Substitutions in a minibinder against a DUF3606 protein

The target is a DUF3606 domain-containing protein from a Chloroflexota bacterium.

Target sequence: MTTRHVWCPPGQEPSKLPPVRIGEAWYDADVCAEIQRLIDEHDARDDGLTEDRYFVLECGQTPHEAIEATGLNDQEIVEQFGMDRDQLAASLGLPSREELTIFNHLRAARHALRGPVD

Starting binder sequence: SRRVYLFRTPKRLARHIHRYARKFAALLANGKPIPIEVERKGNRIIMTFTSKDPEEVRLPSEIAVLFMLGLNPRIEVERLQ

Folding the sequences together gives this model.
Amino acid sequence: MTTRHVWCPPGQEPSKLPPVRIGEAWYDADVCAEIQRLIDEHDARDDGLTEDRYFVLECGQTPHEAIEATGLNDQEIVEQFGMDRDQLAASLGLPSREELTIFNHLRAARHALRGPVD
Amino acid sequence: SRRVYLFRTPKRLARHIHRYARKFAALLANGKPIPIEVERKGNRIIMTFTSKDPEEVRLPSEIAVLFMLGLNPRIEVERLQ
């Protein structure tokens, strides 16, 4: 019997539901459900704000890439913000690479499930 | 002393960019005597940096401009003041 590693955001209680496999990795079921809920909410509204926390970094940029654009090194980030680079990224609420992986997977699955193809 | 920047954003992203701009501005201003105002009018975001000392607004404003431009390649900036 092999225990698999299931990605879950730091500080979040893991789901008791079976995890979701994407590629070779496993992701927490509650996280996947929440991201699915956000996609469903957007599609129901049809207001052009789909996946709002993820669209800012349209081209697959990581949370840290927006901070690196500032040109600040690690010491300067601590001096300017009073926190390290990872803490700053978390405080901004930018999506992690794992969250983007879940999001992209669920969007692709939704597209594949759209109505009958002629 | 005062610096004012206008950012033009893609219409569909303007509200999302505004939210991150406000969060970044609040974190950047933490513990500093530099008021940073962030306001959105449609697809335009205006950042205003104010301090009695011109030296105190230069670095924060330059950091904020670079962050905003790094959020999305279609963001354009113009300094108004």
């Amino acid at each position: 019997m092999t225990t698999r590693h299931v990605w879950c955001p730091p500080g979040q209680e893991p789901s008791k539901l079976p995890p979701v496999r994407i590629g070779e990795a496993w992701y927490d079921a509650d996280v996947c459900a929440e991201i699915q809920r956000l996609i469903d909410e957007h599609d129901a509204r049809d207001d052009g704000l789909t996946e709002d926390r993820y669209f800012v970094l349209e081209c697959g940029q990581t949370p840290h890439e927006a901070i690196e654009a500032t040109g600040l090194n690690d010491q300067e980030i601590v001096e300017q913000f009073g926190m390290d680079r990872d803490q700053l990224a978390a405080s901004l609420g930018l999506p992690s690479r794992e969250e983007l992986t879940i999001f992209n997977h669920l969007r692709a699955a939704r597209h594949a499930l759209r109505g009958p193809v002629d | 002393s005062r610096r004012v920047y206008l950012f033009r954003t893609p219409k569909r992203l303007a509200r999302h960019i505004h939210r991150y701009a406000r969060k970044f501005a609040a974190l950047l201003a933490n513990g500093k005597p530099i008021p940073i105002e962030v306001e959105r009018k449609g697809n335009r975001i205006i950042m205003t940096f104010t301090s009695k000392d011109p030296e105190e607004v230069r670095l924060p404003s330059e950091i904020a401009v670079l962050f905003m431009l790094g959020l999305n390649p279609r963001i354009e900036v113009e300094r108004l003041q």

All structures and binding changes here are computed rather than measured, reflecting how a structure prediction model judges each variant's interface.

What happens when the binder takes K23E/L28I/L66F/G70M, where K23, L28 and L66 rest on target L92, F81 and T70, respectively, and G70 grazes target A66 and A69? This design is predicted to bind far worse, so the start remains the working design. The model cannot place the variant reliably; crowding where glycine sat is one possible cause.

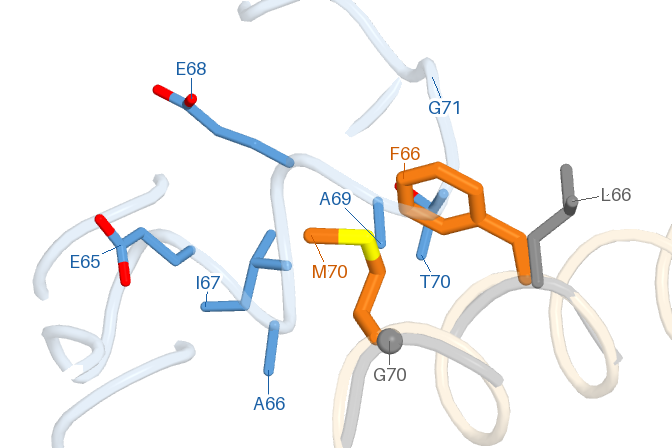
L66F/G70M overlaid on the starting pose near target A66, A69 and T70, with old side chains gray, new ones orange and target residues blue. Here and below, any dashes link polar atoms that lie close in one sampled model; the text counts only contacts that most of the models share.

How about H16Y/Y20M/L59K/L66K? In helix 1, H16 brushes target L49 and D52, and Y20 meets target V56, L92 and L94; in helix 2, L59 skims target Q80 and L66 meets target T70. The result is predicted to bind better and becomes the working design. Y16 covers target F55, V56 and C59, M20 keeps target L94, and the lysines keep the leucines' contacts. Covering that hydrophobic patch may help, though no substitution is tested alone.

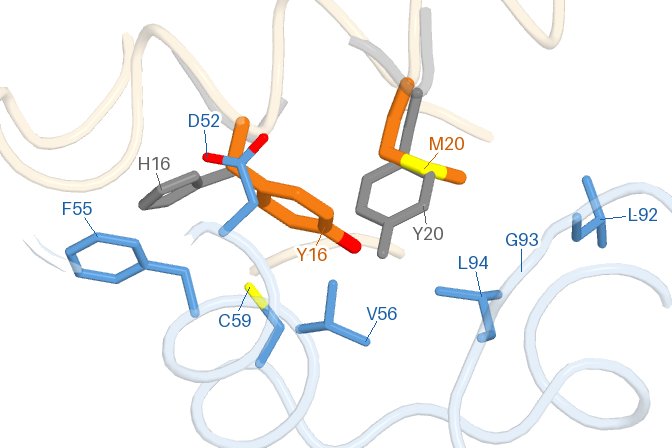
H16Y/Y20M beside target F55, V56, C59 and L94.

What comes of L28M/K32W/P60W/N72A, when L28 meets target Q80 and F81, loop residue K32 hydrogen-bonds to that glutamine's backbone, P60 has no steady partner and N72 grazes target C59? It is predicted to bind far worse. W60 reaches target L72 and Q80, while binder positions 28, 32 and 63 loosen their hold on Q80, suggesting that added bulk disturbs the fit.

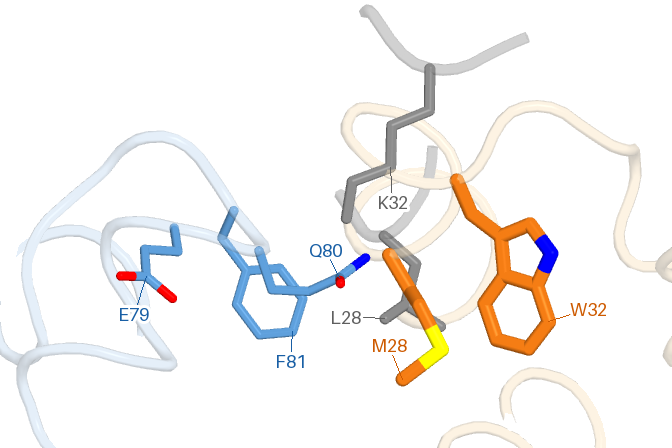
L28M/K32W near target E79, Q80 and F81.

Does R19H/K59V matter, given that R19 forms a salt bridge with target D52 and K59 skims target Q80? The design is predicted to bind about the same and is not kept. H19 has no lasting contact, so the bridge appears dispensable here.

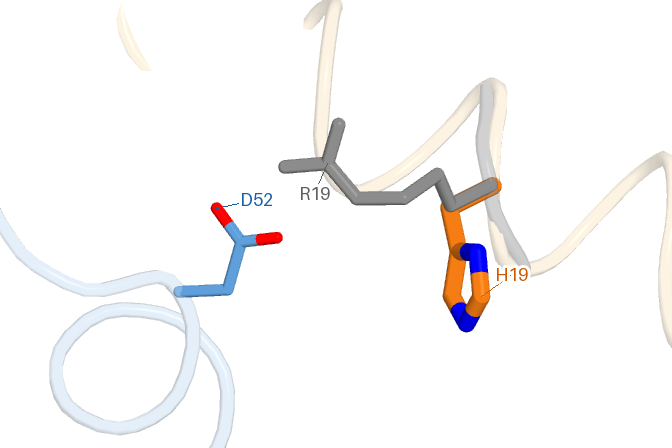
R19H beside target D52.

What follows from Y16R/L27Y, with Y16 on the hydrophobic patch and L27, further along helix 1, on target F81 and S91? This pair is predicted to bind worse. Y27 adds target M83, L88 and L92, but R16 gives up target V56 and C59, which probably suit a ring better than a charge.

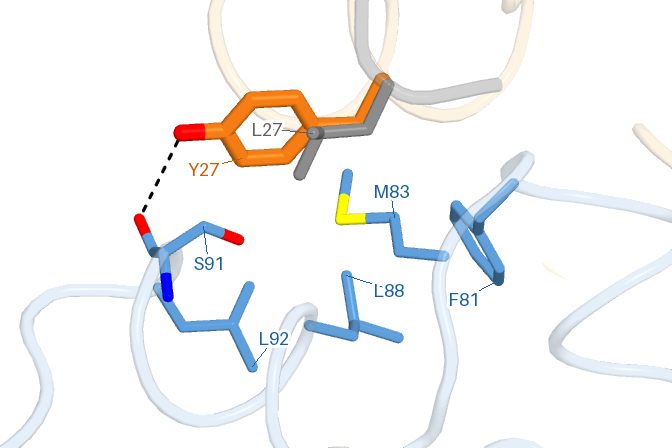
L27Y among target F81, M83, L88, S91 and L92.

Where does K11E/L13Q lead, when K11 has no steady partner and L13 lies against target F55 and C59? The design is predicted to bind better, and both helix 1 substitutions join the working design. Q13 retains target F55 and hydrogen-bonds to target E58, while binder R12 gains a hydrogen bond to target H42. These bonds may explain the gain, though E11, still without a partner, could contribute indirectly.

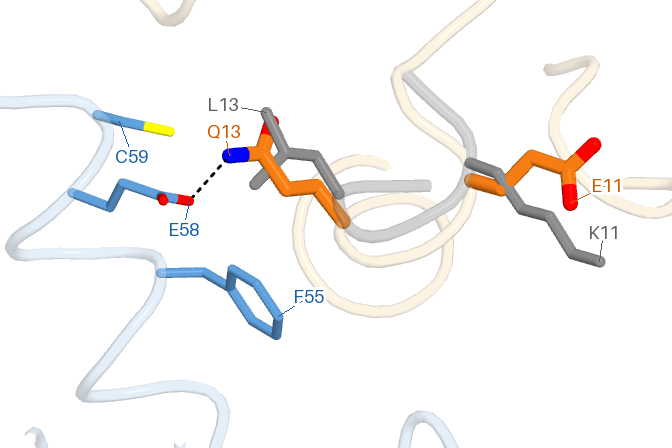
K11E/L13Q with target F55, E58 and C59.

How does Y16H/K23L/K32Q/E56L fare? Y16 now covers target D52 as well as the patch, K23 meets target L92, K32 brushes target E79 and Q80, and E56 has no regular contact. It is predicted to bind far worse. H16 lets go of target F55 and C59, and binder L28 loses target Q80; either loss could matter.

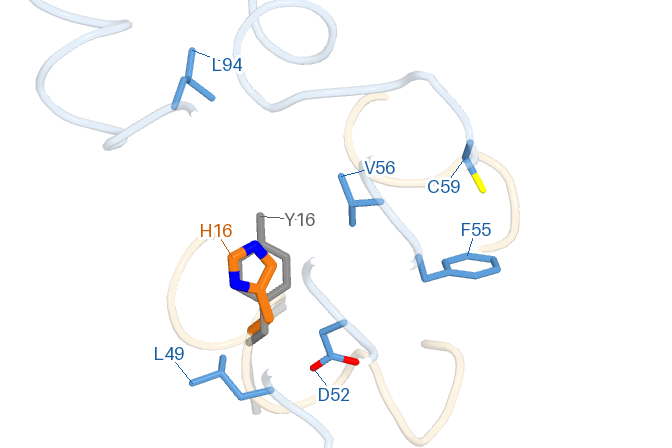
Y16H facing target D52, F55, V56 and C59.

And R12A/R15L, replacing arginines that hydrogen-bond to target H42 and the backbone of target G48? Predicted binding is essentially unchanged, and the working design stays. Both bonds disappear, suggesting that they add little, perhaps because water can take their place.

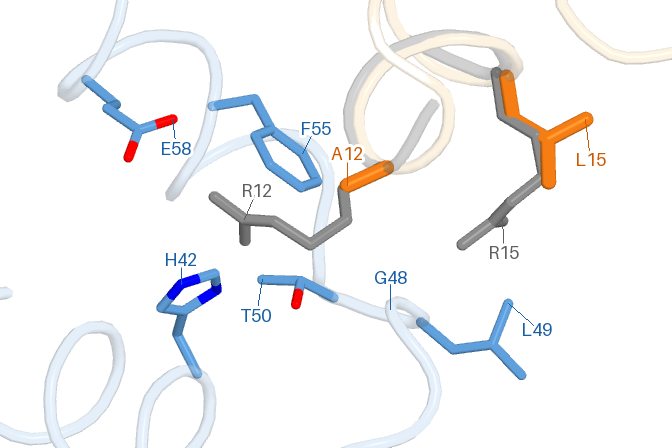
R12A/R15L near target H42, G48 and F55.

What does M20L/F24Y do in helix 1, where M20 touches target L94 and F24 sits against target F81 and L92? This design is predicted to bind far worse. L20 keeps its partner, but Y24 loses target F81 and binder Y16 loses target C59. Leucine's branching or the added hydroxyl might shift the helix.

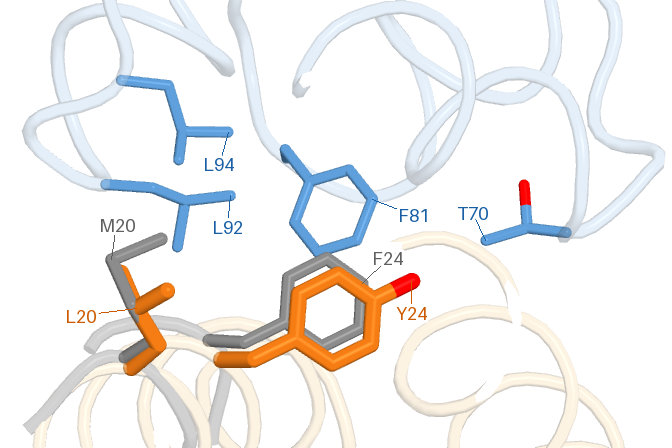
M20L/F24Y beside target F81, L92 and L94.

What of Y16E/K23H/K32E/I63L, with Y16 on the patch, K23 on target L92, K32 near target Q80 and I63 against target T70, L72 and Q80? The combination is predicted to bind far worse. Although H23 and E32 gain hydrogen bonds, L63 loses target T70, and E16 sits near the target's acidic E51 and D52, where repulsion is likely.

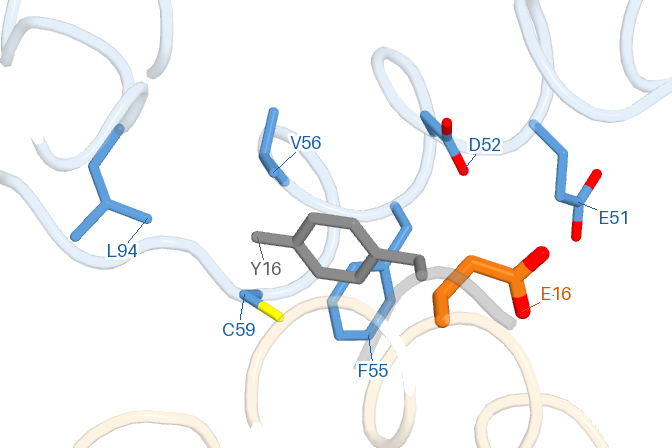
Y16E near target E51, D52 and F55.

How does F24Y/L71I compare, with F24 on target F81 and L92, and L71 grazing target C59, Q61 and L94? It is predicted to bind about as well and is not adopted. Y24 again loses target F81, but binder F67 picks it up, and I71 settles against target C59. The earlier M20L/F24Y drop may therefore stem from M20L, unless L71I compensates here.

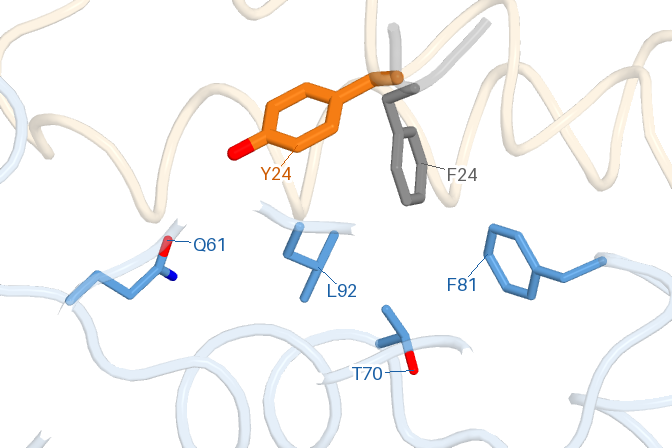
F24Y with target T70, F81 and L92.

What results from Q13H/Y16H/M20Y/K66R, whose old residues touch the target's E58, hydrophobic patch, L94 and T70, respectively? The design is predicted to bind worse. H16, Y20 and R66 each hydrogen-bond to the target's backbone, but this apparently fails to offset losses that include the bond to target E58 and the cover over target V56 and C59.

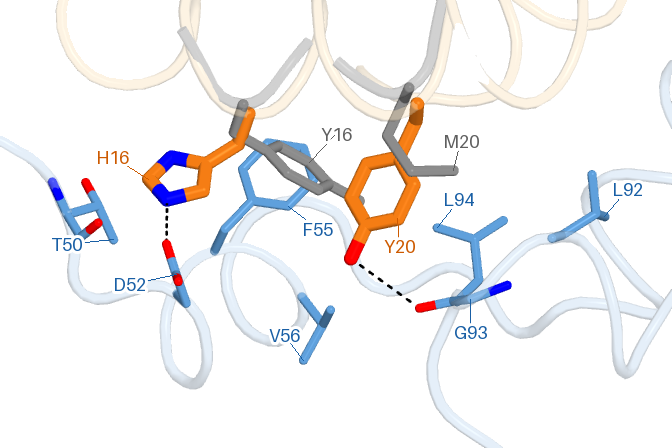
Y16H/M20Y near target T50, F55, G93 and L94.

Does R19I/K59M change things, again replacing the bridge to target D52 and a glancing contact with target E76 and Q80? This version is predicted to bind far worse. I19 finds no steady partner, and target H42 and C59 lose contacts. Since R19H/K59V also breaks the bridge, the contacts do not readily explain the size of the drop.

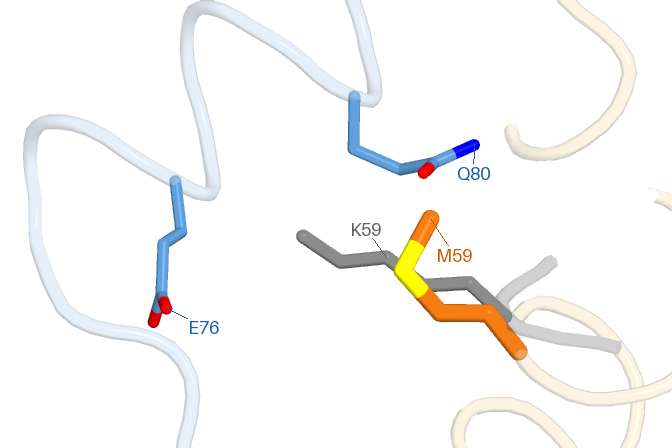
K59M beside target E76 and Q80.

What about R12Y/N30F, where R12 meets target H42 and F55, and loop residue N30 hydrogen-bonds to the backbone of target F81? It is predicted to bind far worse. Y12 keeps target F55 and F30 lies on target F81 and G82, but neither makes a hydrogen bond, and binder Q13 loses its contacts. The loop may need its small polar residue.

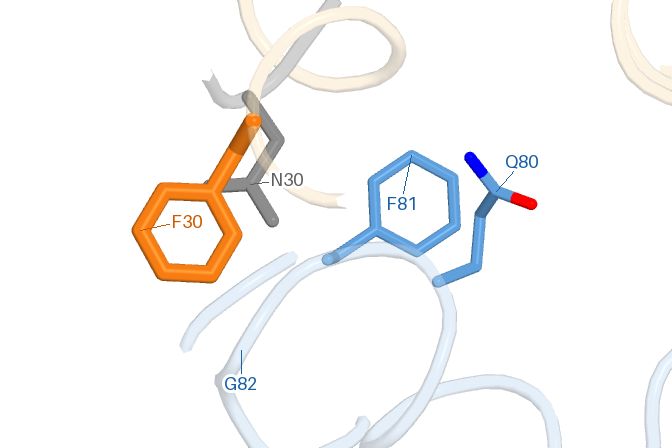
N30F near target Q80, F81 and G82.

How does Q13F/N30R/N72S/Q81E turn out, when Q13 bonds to target E58, N30 holds target F81, N72 skims target C59 and the binder's terminal Q81 has no steady contact? The design is predicted to bind worse. F13 rests on target F55, E58 and C59, while R30 only brushes target M83. Losing both hydrogen bonds is a plausible cause.

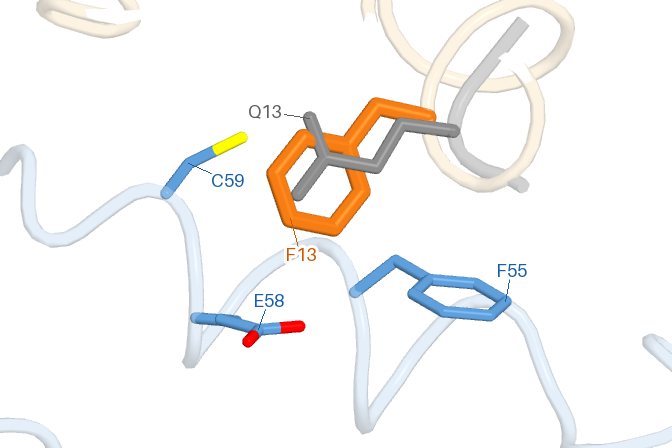
Q13F facing target F55, E58 and C59.

What is the effect of R19Y/F67Y, with R19 bridging to target D52 and F67, in helix 2, against target A66? This pair is predicted to bind far worse. Y19 moves to target L49, Y67 adds target L92, and binder R15 takes over the bridge. A hydroxyl in nonpolar surroundings could be costly, but the contacts leave the cause unclear.

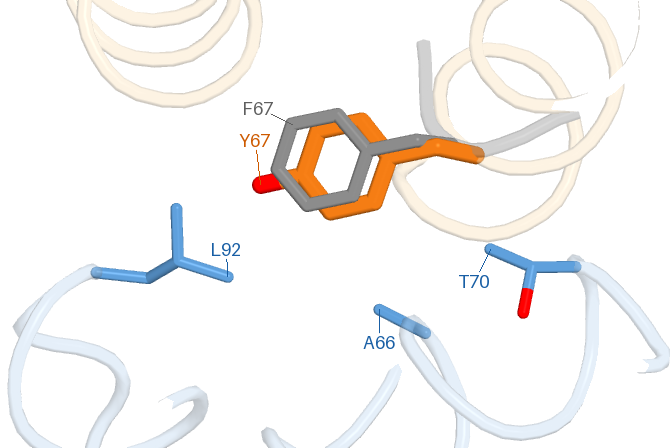
F67Y among target A66, T70 and L92.

And L28M/K59P, where L28 nestles against target Q80 and F81, and K59 grazes target E76 and Q80? It is predicted to bind worse. M28 keeps only target F81, losing a backbone hydrogen bond to target Q80, and proline may also strain helix 2.

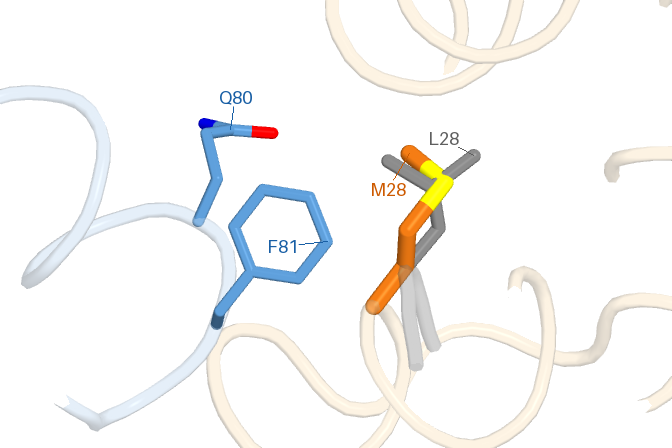
L28M beside target Q80 and F81.

Where does R19Q/L27F leave the binder, with R19 paired to target D52 and L27 on target F81 and S91? The result is predicted to bind far worse. Q19 hydrogen-bonds to target D52 and F27 adds target L88 and L92, yet binder Q13 loses its bond to target E58. As with L27Y, a ring may touch more while fitting less well.

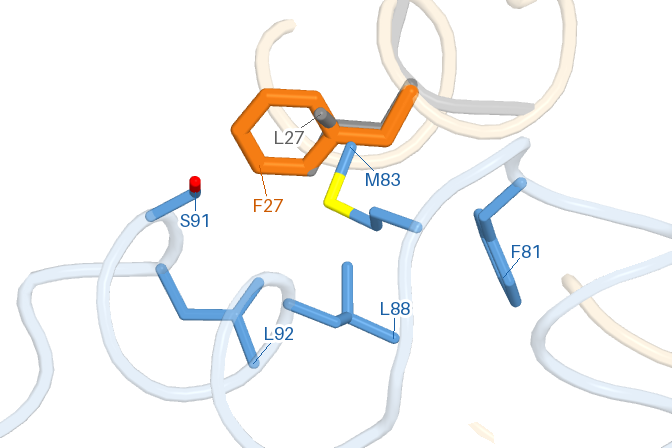
L27F among target F81, L88, S91 and L92.

What happens with N30F/F67Y, whose old residues meet target F81 and A66? This design is predicted to bind worse. F30 again trades its hydrogen bond for contact with target G82, and Y67 leaves target A66 and scarcely reaches target L92. Either loss may contribute.

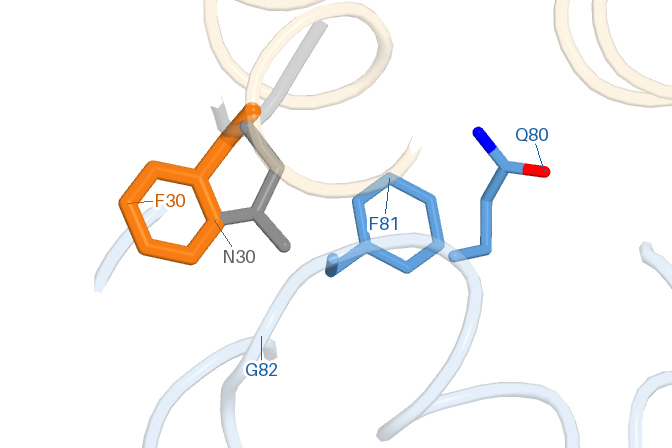
N30F with target Q80, F81 and G82.

The best design overall carries K11E/L13Q/H16Y/Y20M/L59K/L66K. It is predicted to bind far better than the start, with a confidently modelled interface.

Final binder sequence: SRRVYLFRTPERQARYIHRMARKFAALLANGKPIPIEVERKGNRIIMTFTSKDPEEVRKPSEIAVKFMLGLNPRIEVERLQ

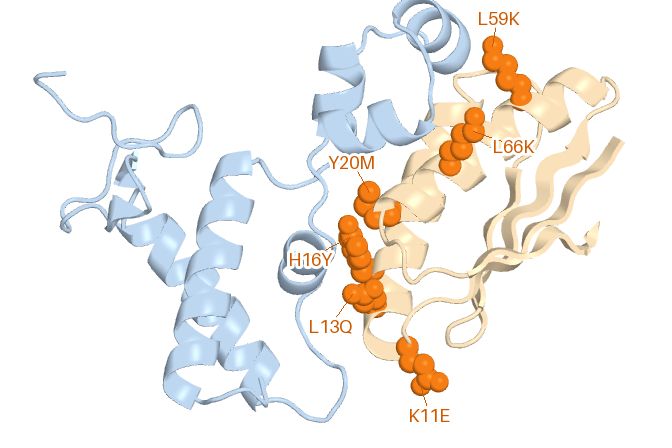
The final complex, with the target pale blue, the binder pale orange and the substituted side chains as orange spheres.

The predictions favor a binder that lays two helices over the target's hydrophobic residues, with polar contacts at the edges. In helix 1, they favor tyrosine at 16 over target F55, V56 and C59, glutamine at 13 reaching target E58, and flexible methionine at 20 against target L94. Binder F24, L27 and L28 surround target F81, whose backbone bonds to binder N30, while K23 leans on target L92. In helix 2, nonpolar I63 meets target T70, L72 and Q80, and F67 meets target A66. The hydrogen bonds from binder R12 and R15 look dispensable, whereas arginine is the safer choice at 19, with histidine tolerated once.

The predictions discourage charged residues or histidine at binder position 16, rings at 27, replacing L28, bulky residues at 30 and tyrosine at 67. Every design changes several residues, so these preferences remain inferences, but extra contacts repeatedly fail to improve predicted binding when existing ones are lost.